The target is a DUF7674 domain-containing protein from Sphingobacteriaceae, and the sequence used may be just one domain of it. The site is mostly helical, with a loop at the start of the chain alongside. The binder is a nanobody, numbered sequentially along its chain. Every structure and binding outcome here is computed, not measured.

Target sequence: MNKINQDEIPDIISAEIPEIKREISELSRENLAGALQVVVSYIRDRITVHEIAKVIYSISLVGWIYNCGNERVKDLIENLFVRSFNGMRKLCSQYEWGLIEKRIPIKLLTVYTKQQY

Starting nanobody: QVQLVESGGGSVQAGGSLRLSCAASGTVDSIYAMGWFRQAPGKEREGVAALKVLSGKTYYADSVKGRFTVSLDNAKNTVYLQMNSLKPEDTALYYCAAKSSFKGRLLSPSSYDYWGQGTQVTVSA

Folding the sequences together gives this model.
């Protein structure tokens, strides 16, 4: 099994979400937390313009990075990206969140569920 | 580690159709893309069709575009190749492959980490 290196993650994000490539390129390559925050901001922006398919895809991409990442990558995604789900939900209608939640990768959804009391 | 098992090969007359299946098992959640490749006797293995798992985006060799369709059933971790309007020059051993890396060209055999055993497709005139 090929694991991704932490320093490859900005390249992956830029390749799969080209709209934020410039913002990602402005970060140091070891700043994974910053890269994830850019993705969170992108998702929040897509929610406000009701581009739900792009939201679902972005979450799926982070789920794939989670699956392939080492323990440090997994910890950052759990404690930064998944922790932001409640903020994303507050921007959605109940219908929109229903569409998104149904498509959250199972490993991220499990983390999110455990983070709720 | 990913295991791939192809099925659906066989013999068909020109103009006919076949549907190939490839079931993936093992660490399937790390797969970035899946593809179909073929090798005729005495020729190099060539890319036929590929699909990015996350986006569903598909890629085709020019020689099969419009005739072949690659698709994925995520629930079954199975990729399909629907082959319509088959021609004798489509005769080959067809391989399913998977890649876990985002790097490399999607129709390049050298980009792929995991391979099935192959299934024969024979198209008679």
């Amino acid at each position: 099994m090929n694991k991704i290196n932490q320093d490859e993650i900005p390249d992956i994000i830029s390749a799969e979400i080209p709209e934020i490539k410039r913002e990602i390129s402005e970060l140091s390559r070891e700043n994974l937390a910053g890269a994830l925050q850019v993705v969170v901001s992108y998702i929040r922006d897509r929610i406000t313009v009701h581009e739900i398919a792009k939201v679902i895809y972005s979450i799926s991409l982070v789920g794939w990075i989670y699956n392939c990442g080492n323990e440090r990558v997994k910890d950052l995604i759990e404690n930064l990206f998944v922790r932001s789900f409640n903020g994303m939900r507050k921007l959605c209608s109940q219908y929109e969140w229903g569409l998104i939640e149904k498509r959250i990768p199972i490993k991220l959804l499990t983390v999110y569920t455990k983070q709720q009391y | 580690q990913v295991q791939l098992v192809e099925s659906g090969g066989g013999s068909v007359q020109a103009g006919g159709s076949l549907r190939l299946s490839c079931a993936a098992s093992g660490t399937v959640d790390s797969i970035y893309a899946m593809g179909w490749f073929r090798q005729a006797p005495g020729k190099e293995r060539e890319g036929v069709a590929a699909l990015k798992v996350l986006s569903g985006k598909t890629y085709y060799a020019d020689s099969v575009k419009g005739r072949f369709t690659v698709s994925l059933d995520n629930a079954k971790n199975t990729v399909y190749l629907q082959m319509n309007s088959l021609k004798p020059e489509d005769t080959a051993l067809y391989y399913c492959a998977a890649k876990s890396s985002f790097k490399g060209r999607l129709l390049s055999p050298s980009s792929y980490d995991y391979w099935g055993q192959g299934t024969q497709v024979t198209v008679s005139a």

Each round modifies the working design, the best so far, and is compared with it.

Round 1. What follows from D to L at position 29 in CDR1 and F to G at position 102 in CDR3? D29 touches target N67, with a backbone hydrogen bond, and forms a salt bridge with target K107; F102 lies against target E8, D11 and I12.

Result: The pair is computed to be strongly unfavorable, with no reliable pose. Losing the charge, the ring or both could be responsible.

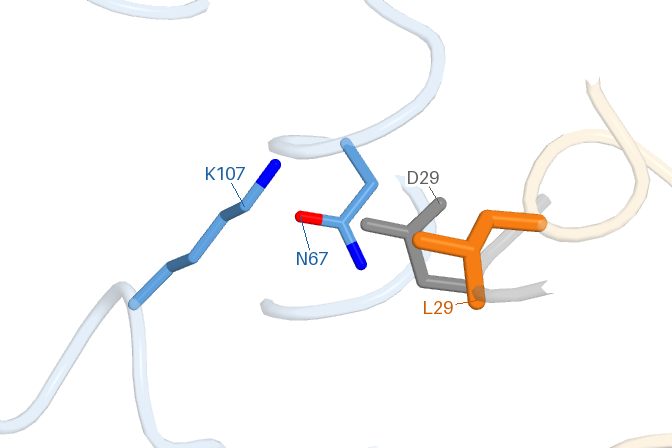
D to L at position 29 beside target N67 and K107, with the old side chain gray, the new orange and target residues blue. The close-ups each come from a single predicted structure, whose polar contacts are dashed; some don't hold up in repeat predictions, and the text doesn't count them.

Round 2. What about D to F at position 29, again replacing the partner of target K107, with K to R at position 57 in CDR2, which has no steady target contact?

Result: Affinity is expected to fall, and placement becomes uncertain. The missing salt bridge is a plausible but unisolated cause.

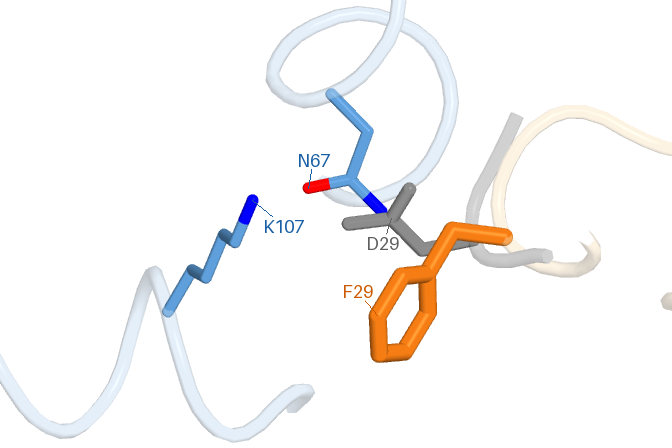
D to F at position 29, with target N67 and K107.

Round 3. How do L to M at position 54 in CDR2 and D to E at position 113 in CDR3 fare? L54 rests on target S60, L61 and W64; D113 grazes target N2.

Result: They are predicted to destabilize the complex. Both are conservative, and without a dependable pose the loss goes unexplained.

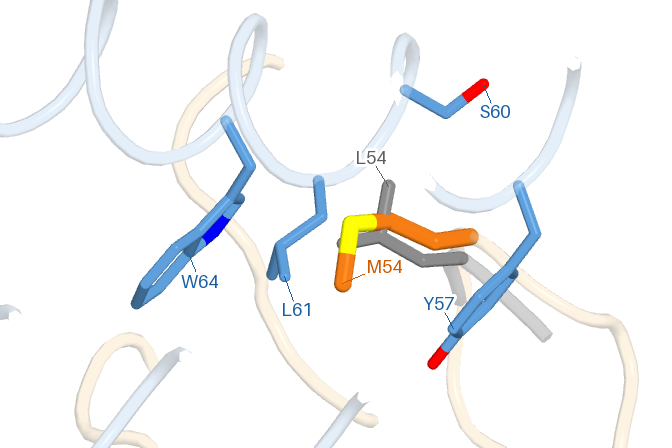
L to M at position 54, with target Y57, S60, L61 and W64.

Round 4. What comes of F to R at position 102 and Y to W at position 114, both in CDR3? F102 covers target E8, D11 and I12; Y114 only brushes target M1.

Result: Affinity is expected to drop sharply, and no clear pose emerges. Arginine may suit nonpolar target I12 poorly despite the nearby acids, though tryptophan could also contribute.

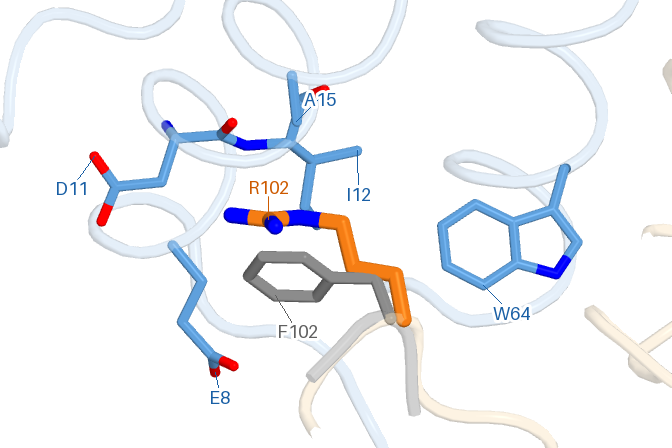
F to R at position 102, with target E8, D11, I12, A15 and W64.

Round 5. Suppose D to F at position 29 accompanies L to A at position 54, replacing the partners of target K107 and of target S60, L61 and W64?

Result: This is computed to be highly unfavorable, with placement unresolved. The loss exceeds round 2's, perhaps because alanine also gives up nonpolar contact.

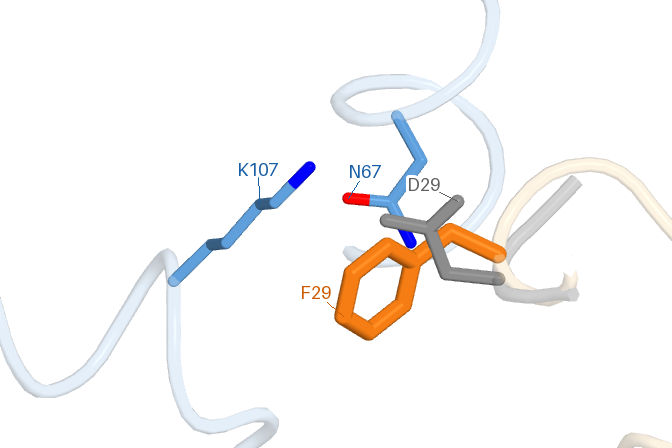
D to F at position 29, overlaid on the earlier pose, with target N67 and K107.

Round 6. What happens with S to I at position 30 in CDR1 and S to D at position 55 in CDR2? The backbone of S30 hydrogen-bonds to target W64, and S55 touches target Y57.

Result: The pair is expected to enhance affinity greatly and becomes the working design. I30 keeps the backbone bond and reaches target C68, plausibly burying more nonpolar surface, while D55 stays against target Y57. Binder K52 gains a hydrogen bond to target Y57, binder F102 reaches target A15, and binder K103 loses its salt bridge with target E8. This round alone cannot apportion credit.

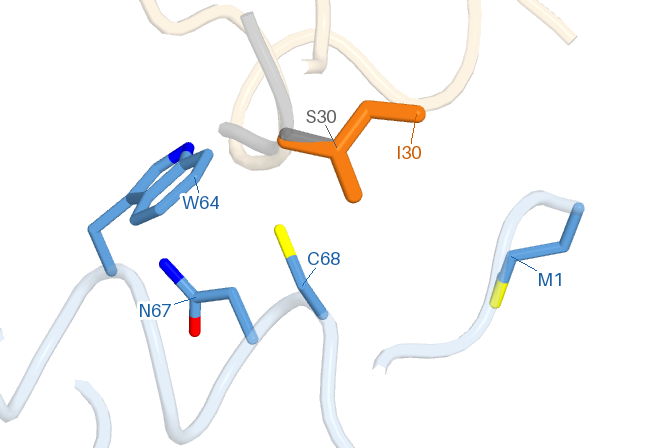
S to I at position 30, with target M1, W64, N67 and C68.

Round 7. What does L to F at position 54 do? The leucine now sits against target Y57, S60 and L61.

Result: It is predicted to destabilize the complex. The ring adds target E16 and binder K103 regains its salt bridge, but binder F102 leaves target A15. These shifts offer no clear explanation.

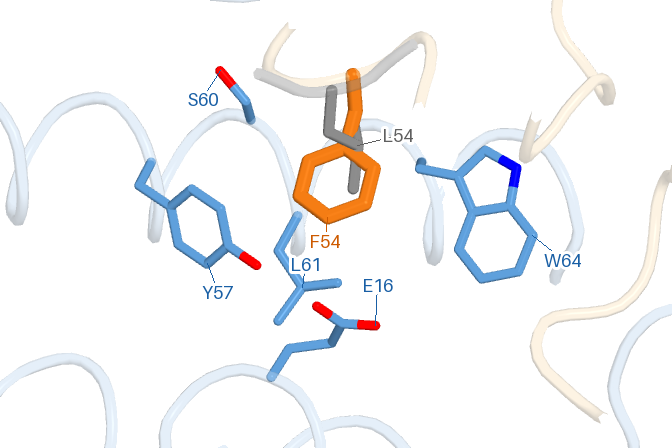
L to F at position 54, with target E16, Y57, S60, L61 and W64.

Round 8. And S to Y at position 100 in CDR3, where serine hydrogen-bonds to target N2?

Result: The substitution is computed to be unfavorable. Y100 and binder I30 both meet target K3, which may not repay the lost hydrogen bond here.

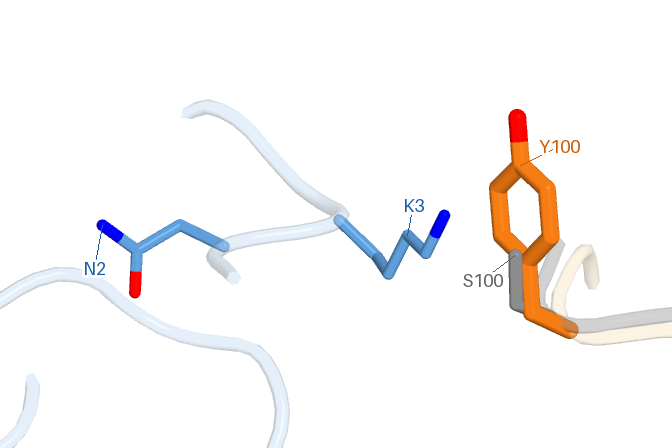
S to Y at position 100, with target N2 and K3.

Round 9. What if L to F at position 54 and S to Y at position 100 come together, replacing the leucine against target Y57, S60 and L61 and the serine bonded to target N2?

Result: Together they are predicted to stabilize the complex, and both enter the working design. F54 now spans target E16, Y57, S60, L61 and W64, while Y100 skims target N2 and W64. Binder I31 gains a backbone bond to target W64, and binder I30 takes over packing against target N67 from D29. Since each substitution loses alone, the gain may reflect a shared adjustment around target W64.

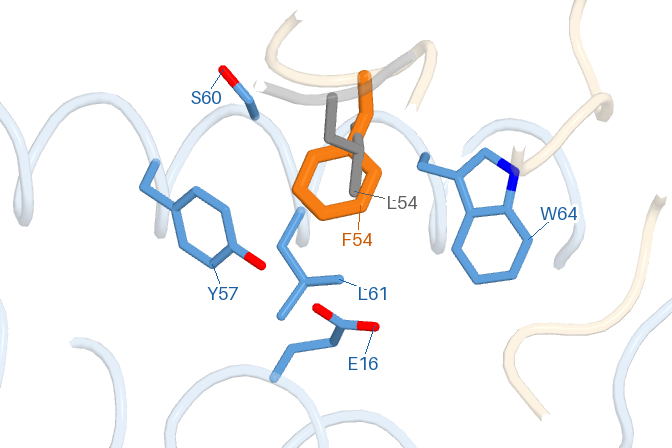
L to F at position 54, with target E16, Y57, S60, L61 and W64.

Round 10. How does the design respond to K to N at position 52 in CDR2 and D to I at position 55? K52 forms a salt bridge with target E16 and a hydrogen bond with target Y57, which D55 also touches.

Result: A large reduction in affinity is expected, with no trustworthy pose. Short, neutral asparagine cannot form the salt bridge, though isoleucine may share the blame.

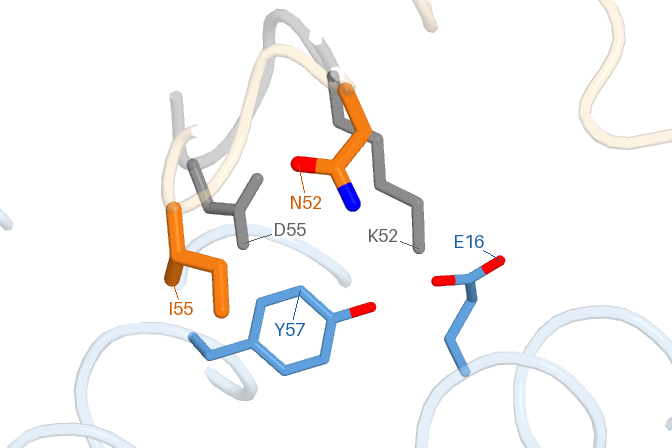
K to N at position 52 and D to I at position 55, with target E16 and Y57.

Round 11. What about Y to E at position 32 in CDR1 with K to W at position 52? Y32 hydrogen-bonds to target E16 and lies against it and target W64; K52 bonds to target E16 and Y57.

Result: The complex is predicted to be greatly destabilized, its pose uncertain. Target E16 loses both partners and may be repelled by the new acid.

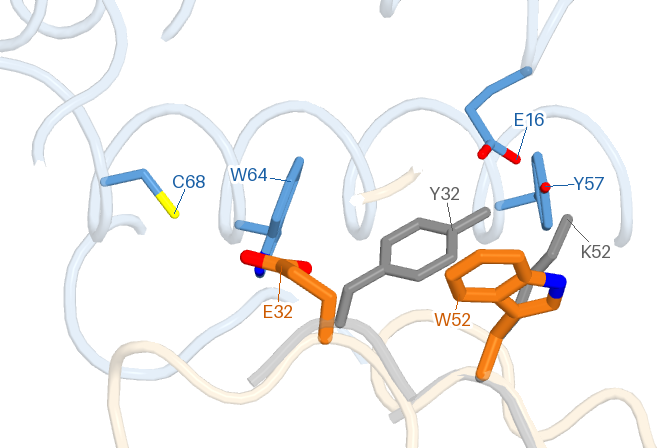
Y to E at position 32 and K to W at position 52, overlaid on the earlier pose, with target E16, Y57, W64 and C68.

Round 12. What is the effect of Y to T at position 32 alone, where tyrosine contacts target E16 and W64?

Result: It is computed to be very unfavorable, and no firm pose remains. Threonine has a hydroxyl but probably lacks the reach and aromatic surface to engage both residues.

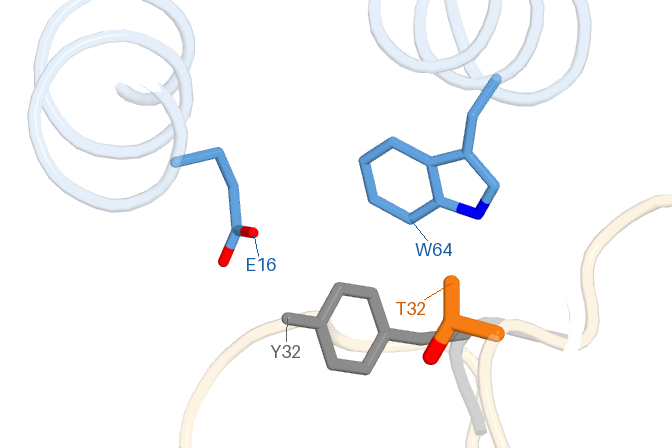
Y to T at position 32, with target E16 and W64.

Round 13. How do D to L at position 29 and K to M at position 52 fare? The original residues form salt bridges with target K107 and E16, respectively.

Result: They are expected to reduce affinity steeply, leaving placement in doubt. The replacements are similar in size but uncharged, suggesting that at least one charge matters.

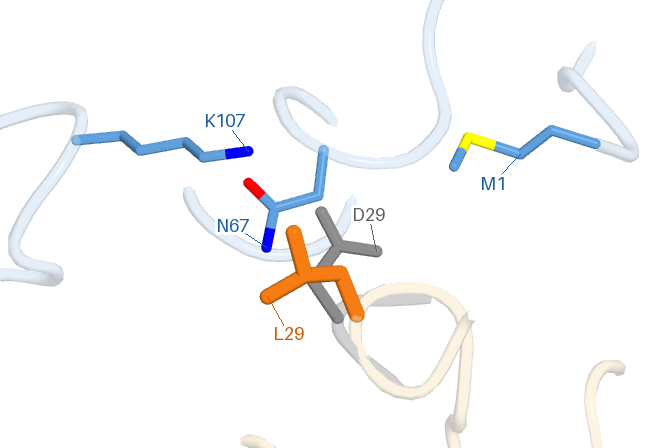
D to L at position 29, overlaid on the earlier pose, with target M1, N67 and K107.

Round 14. What follows from F to V at position 54, whose ring covers target E16, Y57, S60, L61 and W64?

Result: Strong destabilization is predicted. V54 makes only a backbone hydrogen bond to target S60, binder K52 loses its bond to target Y57, and binder D55 comes close to like-charged target E16. Valine seems too small to fill this surface.

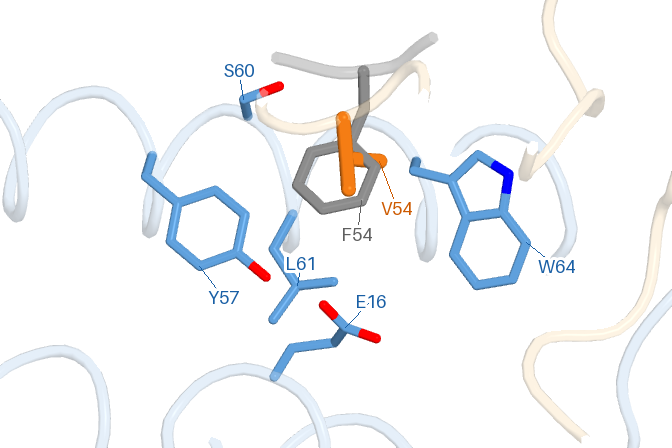
F to V at position 54, with target E16, Y57, S60, L61 and W64.

Round 15. What about F to W at position 54 with Y to H at position 100? F54 occupies that same broad patch, while Y100 lightly touches target N2 and W64.

Result: The pair is computed to be markedly unfavorable, without a credible pose. Tryptophan may be too bulky, or histidine may undo the cooperation of round 9.

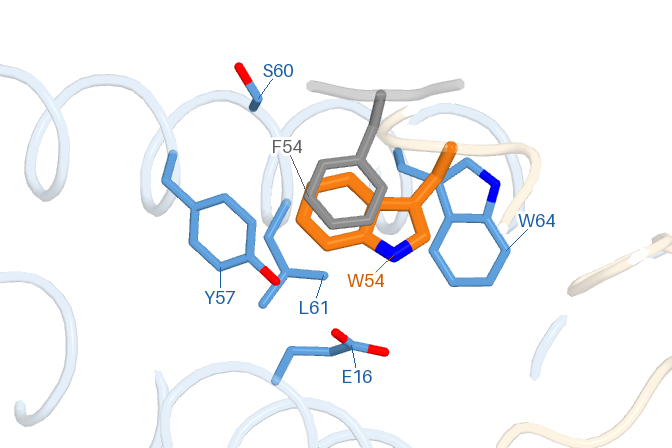
F to W at position 54, with target E16, Y57, S60, L61 and W64.

Round 16. What does F to I at position 102 do, where the ring now rests on target D11, I12 and A15?

Result: It is expected to reduce affinity. I102 keeps target I12 and meets target W64 but leaves target D11 and A15. A flat ring probably covers this helix better than a branched chain.

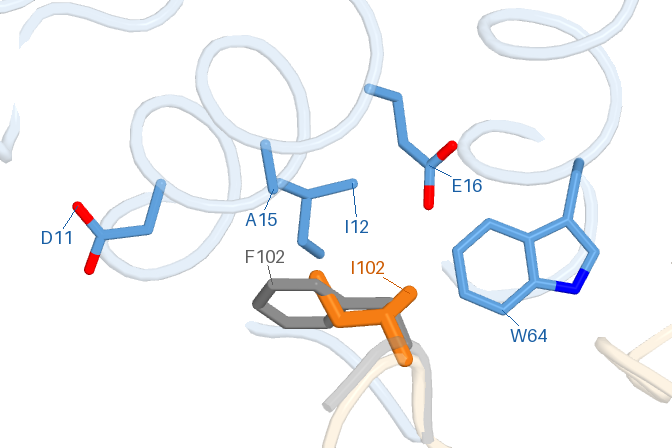
F to I at position 102, with target D11, I12, A15, E16 and W64.

Round 17. What happens with D to S at position 55, restoring the original residue against target Y57?

Result: The substitution is computed to be favorable and joins the working design. The contacts are unchanged, but removing a negative charge near target E16 may help. This also suggests that I30 drove the gain in round 6.

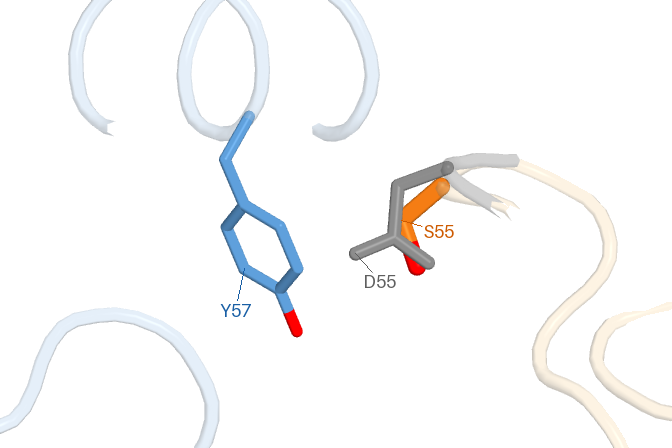
D to S at position 55, with target Y57.

Round 18. How do I to S at position 30 and F to A at position 54 fare? I30 lies against target K3, N67 and C68, and F54 against target E16, Y57, S60, L61 and W64.

Result: They are predicted to destabilize the complex severely. S30 retains only its backbone bond to target W64, and A54 touches only target S60. Binder I31 and K52 lose hydrogen bonds too. Lost packing is the likely cause, with each substitution's share unknown.

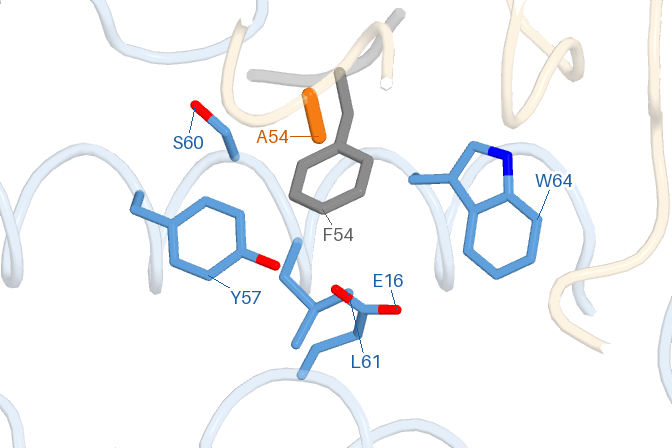
F to A at position 54, with target E16, Y57, S60, L61 and W64.

The best design comes from round 17 and differs from the start by I30, F54 and Y100. It is predicted to bind far better, with a confidently modelled interface.

Final nanobody: QVQLVESGGGSVQAGGSLRLSCAASGTVDIIYAMGWFRQAPGKEREGVAALKVFSGKTYYADSVKGRFTVSLDNAKNTVYLQMNSLKPEDTALYYCAAKYSFKGRLLSPSSYDYWGQGTQVTVSA

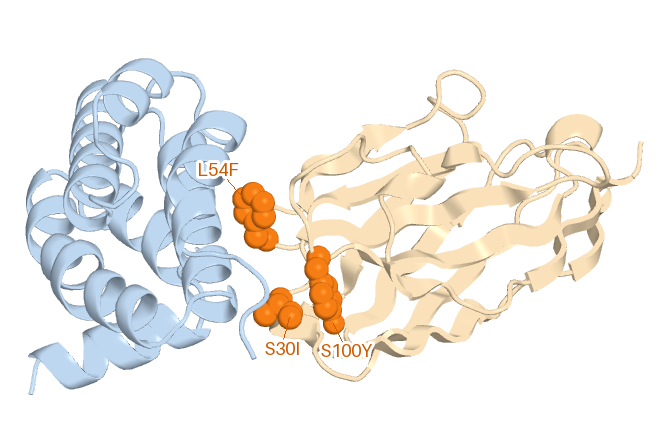
The final complex, with the target pale blue, the binder pale orange and side chains that differ from the start as orange spheres.

The predictions favor a binder built around target W64 and E16. Binder Y32 engages both, and the backbone at positions 30 and 31 hydrogen-bonds to target W64. Position 30 appears to want a nonpolar side chain such as isoleucine beside target C68. Position 54 favors phenylalanine across target Y57, S60 and L61, but only alongside tyrosine at position 100, while position 102 favors phenylalanine over target D11, I12 and A15.

The predictions also support keeping binder D29 opposite target K107 and binder K52 opposite target E16, although neither is tested alone. They argue against an acid at position 55, where neutral serine does better, and against smaller replacements for the rings at positions 32, 54 and 102.